# Designing an antibody against a YdeI/OmpD-associated protein

A helical surface that mixes acidic, basic and greasy side chains poses a chemical problem: a binder must cover the nonpolar patches without stripping polar groups of water and leaving them unpaired. The target here, a bacterial bacteriocin-protection protein (YdeI or OmpD-associated), presents such a surface to an antibody Fv.

Target sequence: MNEPGLEQVRAAKADGRWDNANTASELNVPEDFLAALEDNPEAKRFFDTLNKSSRYVIAHELTNAKKTVTRKKRFNKFLNMLLRGAKP

Starting design: VH: QVQLQQSGPGLVKPSQTLSLTCGISGDSVSSEVVRWNWLRQSPSRGLEWLGRTAYLDRWINDYAVSMKSRITINPDTSRNQFSLQLNSVTPEDTAVYYCARTLIVLPADENAVEGVWGRGTLVTVSS VL: QSVLTQPPSASGTPGQRVTISCSGSSSNIGVATVNWYQQVPGKPPKLLIYYNNQRASGVSDRFSGSKSGTSASLAISGLQSEDEADYYCEAFDRSLGSFVFGGGTKLTVL

Here is the predicted structure of the unmutated complex.
Amino acid sequence: MNEPGLEQVRAAKADGRWDNANTASELNVPEDFLAALEDNPEAKRFFDTLNKSSRYVIAHELTNAKKTVTRKKRFNKFLNMLLRGAKP
Amino acid sequence: QVQLQQSGPGLVKPSQTLSLTCGISGDSVSSEVVRWNWLRQSPSRGLEWLGRTAYLDRWINDYAVSMKSRITINPDTSRNQFSLQLNSVTPEDTAVYYCARTLIVLPADENAVEGVWGRGTLVTVSS
Amino acid sequence: QSVLTQPPSASGTPGQRVTISCSGSSSNIGVATVNWYQQVPGKPPKLLIYYNNQRASGVSDRFSGSKSGTSASLAISGLQSEDEADYYCEAFDRSLGSFVFGGGTKLTVL
């Protein structure tokens, strides 16, 4: 295993570039969650202040929920956090 | 079991302030999962949302933009109620007024109680 | 003139399926969720459907909601005499900064 290649991967992961470059541009926050924000202006205003990493957390967790019950729980958790001004 | 009990005068003169109160039993006005709404209904204007209050680490009020200059909604934790004040009323404000409880978060299977409304109060604005 | 447009009336016979339409715009139904209410005369509105297609607690599975583009629809299958009521759609409108309702549809069960 060559050491320089591993060090570049570790550095990219450490500063967040690896995750942002490989996943954030491919995942969007689901449209049903965006529609729920329209009904909740406080959450929408806070959501609009979030950076790409925080939006990616929401998009990833909702998209990768395998069971409907799990997706609903994550949906409600994130909406409640945004209503209170808490980052994901 | 959550219930909403409305009170307030049924007759108000033009230019005066309409004041209504909604008492809450079976829940708290400061419950962090609900919003407390005022709405009204008239034959000429239909159903109208007026505004709401909620406690989300602080009191947050939202008012319909068309009502914002005349409306105040106040929670009262000591009496477990919330009130509506609508200033400078005209006969166009004649309606049945409702208070309503709505959930803030979208449903998981366990939050069965949604959309609890008061019985309504007819308020007539007339000389 | 309601921001959300509903037909003023609808009718069906027992056992039939009826639909009630709700037409909005890109400032409301096109971007926000739709709720549906049933109102029996003399009583306050009762929530039937929220978040476009989710039934409120205690609401029969004969009621269903859907949304496409800037329009929404309430469907009632297996129509029963107790379904005779007024039905309203609701959505947040971001240009008005307010929740808006349709004008209501009076459903008659023949």

Structures and effects on binding alike come from computation, not experiment. H: and L: mark the antibody's heavy and light chains, each numbered sequentially; unprefixed residues belong to the target. Each design is compared with the parent, the best design so far.

## H:D57->S / H:I104->M / L:Y51->V

H:D57->S / H:I104->M / L:Y51->V is predicted to leave binding about as it is. In CDR-H2, serine gives up a salt bridge to R84, and in CDR-L2, valine loses tyrosine's packing against F75. In CDR-H3, methionine rests on L83, which isoleucine only grazes. Gains and losses may cancel, and the parent stays.

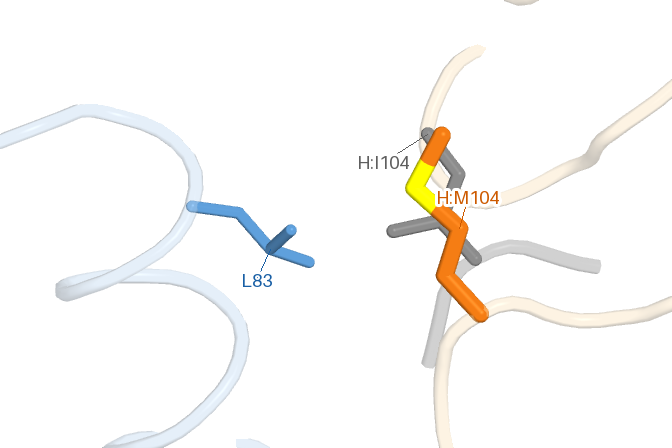
H:I104->M beside target L83, with the old side chain gray, the new one orange and target residues blue. The close-ups each come from a single predicted structure, whose polar contacts are dashed; the discussion ignores those that don't recur across predictions.

## H:E32->Y / L:A32->N

Predicted binding deteriorates after H:E32->Y / L:A32->N. In the parent, H:E32 of CDR-H1 lies against R84 and pairs with its charge, while L:A32 of CDR-L1 skims A35, E38 and D39. The mutations remove a charge and add bulk, but without a reliable pose the cause is uncertain.

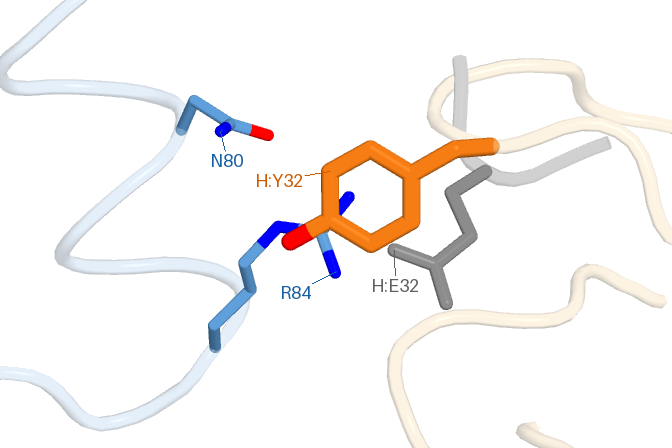
H:E32->Y laid onto the parent's pose, near target N80 and R84.

## H:L106->Q / L:V31->Y

H:L106->Q / L:V31->Y likely disfavors complex formation strongly. The parent's H:L106, in CDR-H3, covers F75 and hydrogen-bonds to N76 through the backbone; L:V31, in CDR-L1, leans on E38. The variant cannot be placed with confidence. Uncompensated loss of nonpolar contact, or crowding by tyrosine, could be responsible.

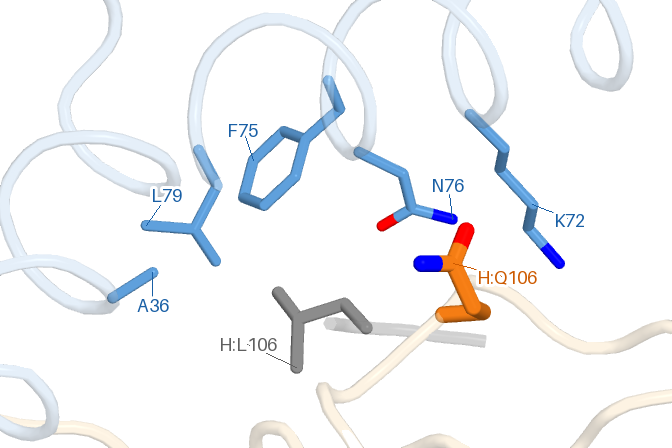
H:L106->Q laid onto the parent's pose, among target A36, K72, F75, N76 and L79.

## H:L106->S / L:T33->Y / L:R94->Y

The computed effect of H:L106->S / L:T33->Y / L:R94->Y on binding is highly detrimental. Besides the leucine on F75, it replaces L:T33 of CDR-L1, which touches A35 and hydrogen-bonds to D39, and L:R94 of CDR-L3, which forms a salt bridge with E38. No dependable pose emerges, so these losses cannot be weighed separately.

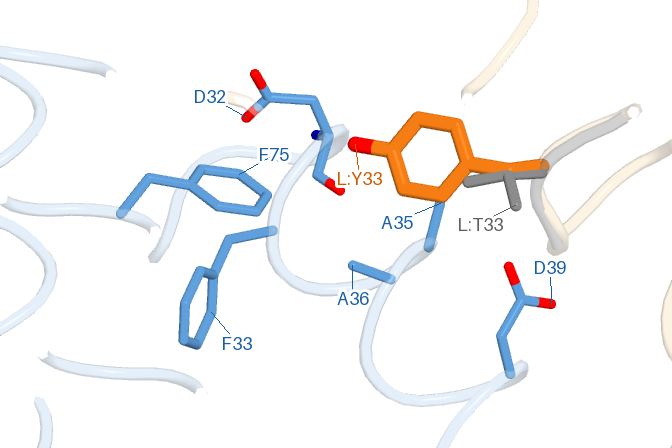
L:T33->Y laid onto the parent's pose, among target D32, F33, A35, A36, D39 and F75.

## L:A32->I / L:T33->V / L:Y51->G

Relative to the parent, L:A32->I / L:T33->V / L:Y51->G is likely very detrimental to binding. Valine resembles threonine in shape but lacks a hydroxyl to offer D39. Isoleucine adds bulk nearby, and glycine removes the ring on F75. The pose is uncertain, but since L:Y51->V was tolerated earlier, losing that ring alone seems an insufficient explanation.

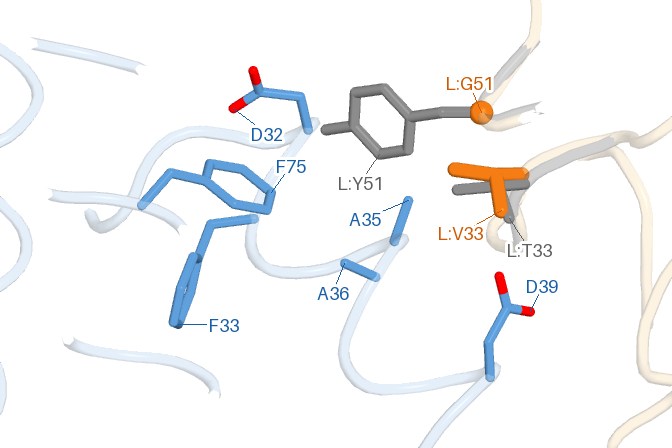
L:T33->V / L:Y51->G laid onto the parent's pose, near target D32, F33, A35, A36, D39 and F75.

## H:P107->T

Adding H:P107->T should make no real difference to modelled binding. At this CDR-H3 position, proline and threonine both merely brush K72 and N76. The parent is kept.

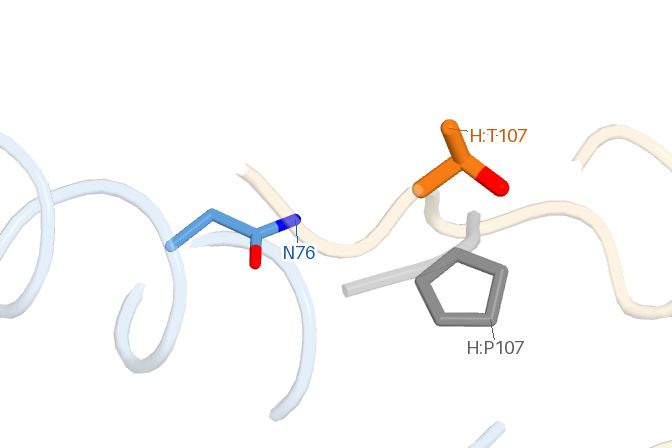
H:P107->T near target N76, with the parent laid onto the new pose.

## H:E32->S / L:V31->Y / L:R94->S

What H:E32->S / L:V31->Y / L:R94->S is predicted to do to binding is weaken it. The serines remove the charges that pair with R84 and E38, and a large ring again replaces the valine against E38. With no trustworthy pose, disruption around E38 is only a suspicion.

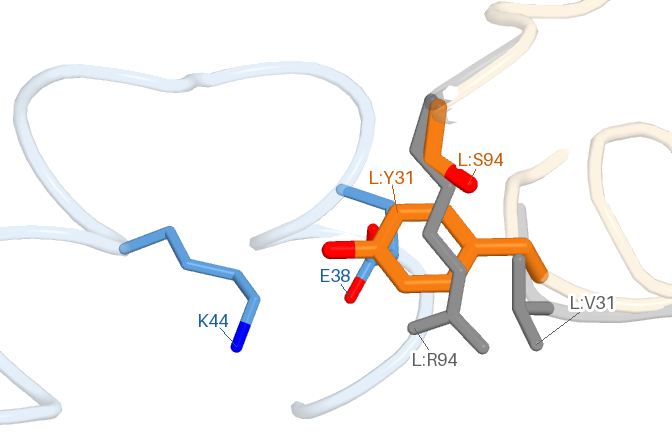
L:V31->Y / L:R94->S laid onto the parent's pose, near target E38 and K44.

## H:D57->V / H:V105->A

Predicted binding remains comparable after H:D57->V / H:V105->A, so the parent stands. Valine trades the salt bridge to R84 for packing against it, and alanine in CDR-H3 still reaches N76. As with H:D57->S, this particular charge pair appears dispensable.

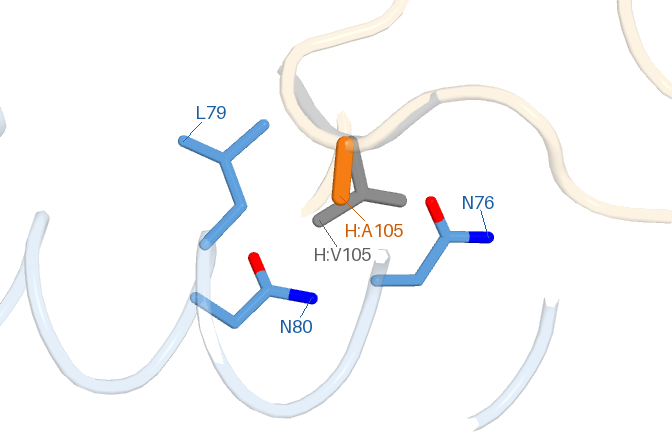
H:V105->A beside target N76, L79 and N80.

## H:D57->E / H:I60->K / L:R94->Q

H:D57->E / H:I60->K / L:R94->Q likely disfavors complex formation. Glutamate keeps the charge that faces R84, and lysine replaces a CDR-H2 isoleucine resting on E42. Both look electrostatically reasonable, but no confident pose supports either pairing. Glutamine removes the charge opposite E38, a loss shared by every L:R94 variant.

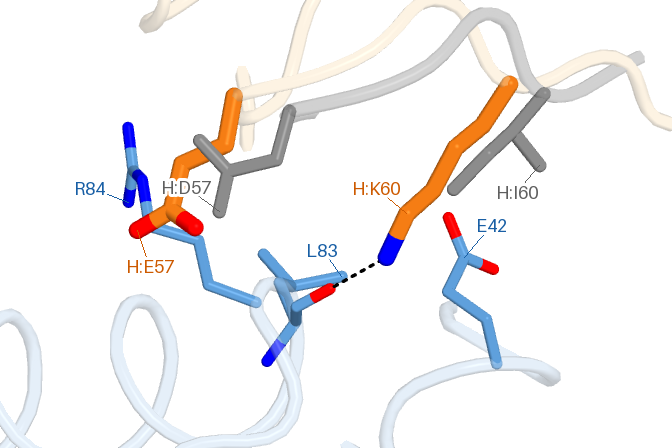
H:I60->K / H:D57->E near target E42, L83 and R84.

## H:I104->L / L:V31->F / L:F99->W

The predicted effect of H:I104->L / L:V31->F / L:F99->W on binding is detrimental. Leucine is a conservative change near L83, whereas the other mutations enlarge residues packed on E38 (L:V31) and D39 (L:F99, in CDR-L3). The pose is unresolved, though the light chain may have little room for this extra bulk.

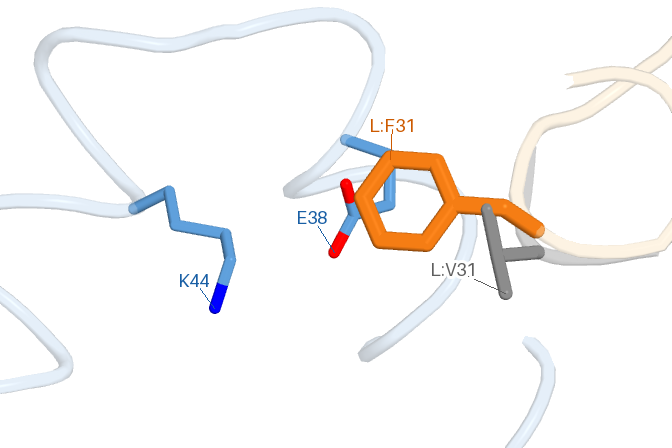
L:V31->F laid onto the parent's pose, near target E38 and K44.

## H:E32->D / L:F92->Y

H:E32->D / L:F92->Y is likely beneficial for binding, and this design becomes the parent. In CDR-L3, phenylalanine touches only E38, while tyrosine spreads across E38, D39 and P41. The shorter aspartate loses steady contact with R84. Broader light-chain packing plausibly outweighs that loss, although neither mutation is tested alone.

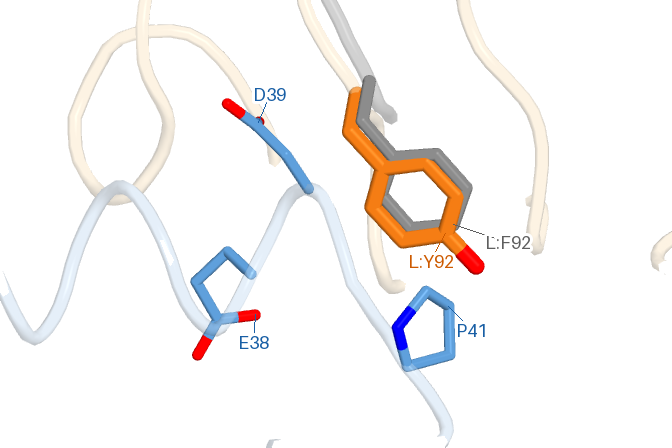
L:F92->Y beside target E38, D39 and P41.

## H:P107->L

Adding H:P107->L should make predicted binding tighter, and it is carried forward. Proline grazes K72 in the parent, and leucine grazes N76. These faint contacts do not explain the gain.

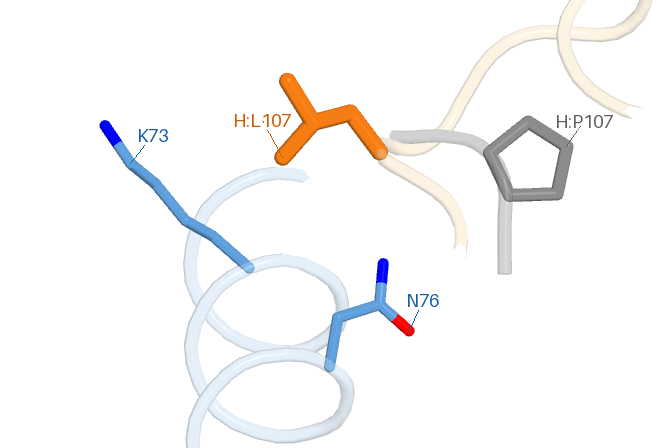
H:P107->L near target K73 and N76.

## H:V33->L / H:R35->Y

H:V33->L / H:R35->Y is predicted to strengthen binding, and both CDR-H1 mutations are retained. The longer leucine packs against N80, which valine scarcely reaches. Tyrosine preserves arginine's hydrogen bond to N40. The salt bridges that H:R35 and H:R52 make to E42 in the parent both disappear, suggesting that fit matters more here than these charge pairs.

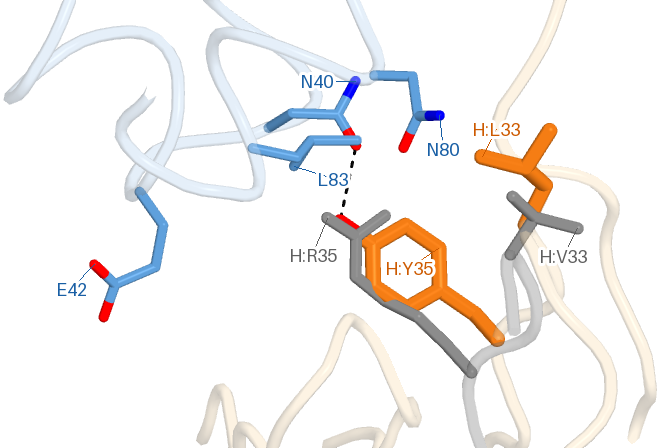
H:R35->Y / H:V33->L near target N40, E42, N80 and L83.

## H:I60->R / L:T33->S / L:S98->A

Predicted binding deteriorates after H:I60->R / L:T33->S / L:S98->A, which is set aside. Serine keeps a hydrogen bond to D39 but loses threonine's packing on A35 and D39, along with a backbone hydrogen bond. Arginine reaches the backbone of L83, whereas H:I60 has no steady contact in this parent. Neither residue at L:98 engages the target consistently. The missing threonine methyl is a plausible cause.

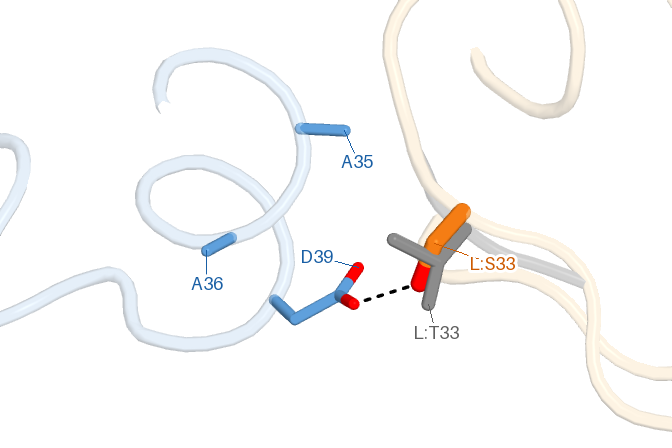
L:T33->S beside target A35, A36 and D39.

## H:L106->G / H:L107->F / L:Y92->R

H:L106->G / H:L107->F / L:Y92->R likely favors complex formation and is adopted. In this parent, H:L106 only brushes N76, and H:L107 makes a backbone hydrogen bond to K72. Afterward, phenylalanine packs on target D32, K72 and F75, and both mutated CDR-H3 positions make backbone hydrogen bonds to N76. Arginine at L:92 keeps contact with P41 and shifts from E38 to D39. Glycine may let the loop bring the ring onto F75, a replacement contact that the earlier H:L106 variants did not supply.

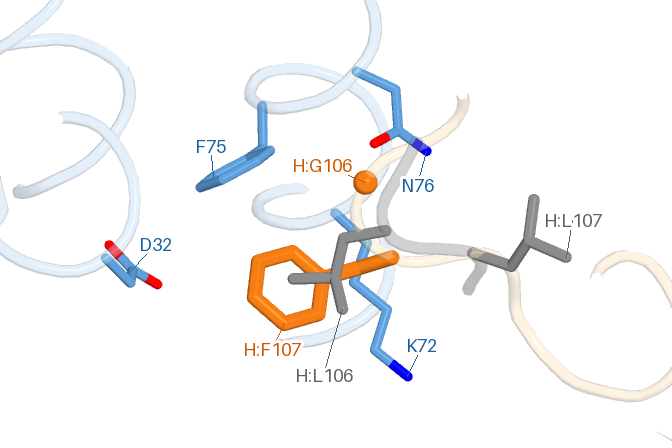
H:L107->F / H:L106->G beside target D32, K72, F75 and N76.

## The resulting antibody

The best design carries H:E32->D / H:V33->L / H:R35->Y / H:L106->G / H:P107->F / L:F92->R. It is predicted to bind far better than the start, with a confidently modelled interface.

Final design: VH: QVQLQQSGPGLVKPSQTLSLTCGISGDSVSSDLVYWNWLRQSPSRGLEWLGRTAYLDRWINDYAVSMKSRITINPDTSRNQFSLQLNSVTPEDTAVYYCARTLIVGFADENAVEGVWGRGTLVTVSS VL: QSVLTQPPSASGTPGQRVTISCSGSSSNIGVATVNWYQQVPGKPPKLLIYYNNQRASGVSDRFSGSKSGTSASLAISGLQSEDEADYYCEARDRSLGSFVFGGGTKLTVL

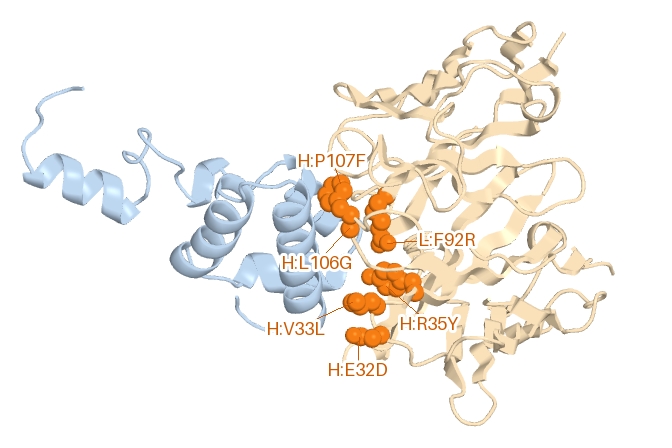
The final complex, with the target pale blue, the binder pale orange and side chains that differ from the start as orange spheres.

## What this target wants

On the acidic side, the predictions favor compact L:V31 and positively charged L:R94 against E38, and L:T33, with both hydroxyl and methyl, against A35 and D39. L:R92 and L:F99 add packing on D39.

Around F75, they favor aromatic cover from H:F107 and L:Y51, with flexible H:G106 and backbone hydrogen bonds to N76. Aliphatic H:L33 meets N80, H:L56 and H:I104 meet L83, and H:Y35 hydrogen-bonds to N40. The final model also pairs H:D32 with R84 and H:R58 with E42, while H:57 appears to need no charge.

The predictions argue against aromatics at L:31, replacing L:T33 or L:R94, and basic residues at H:60. Each was tried only alongside other mutations, so these cautions remain inferences.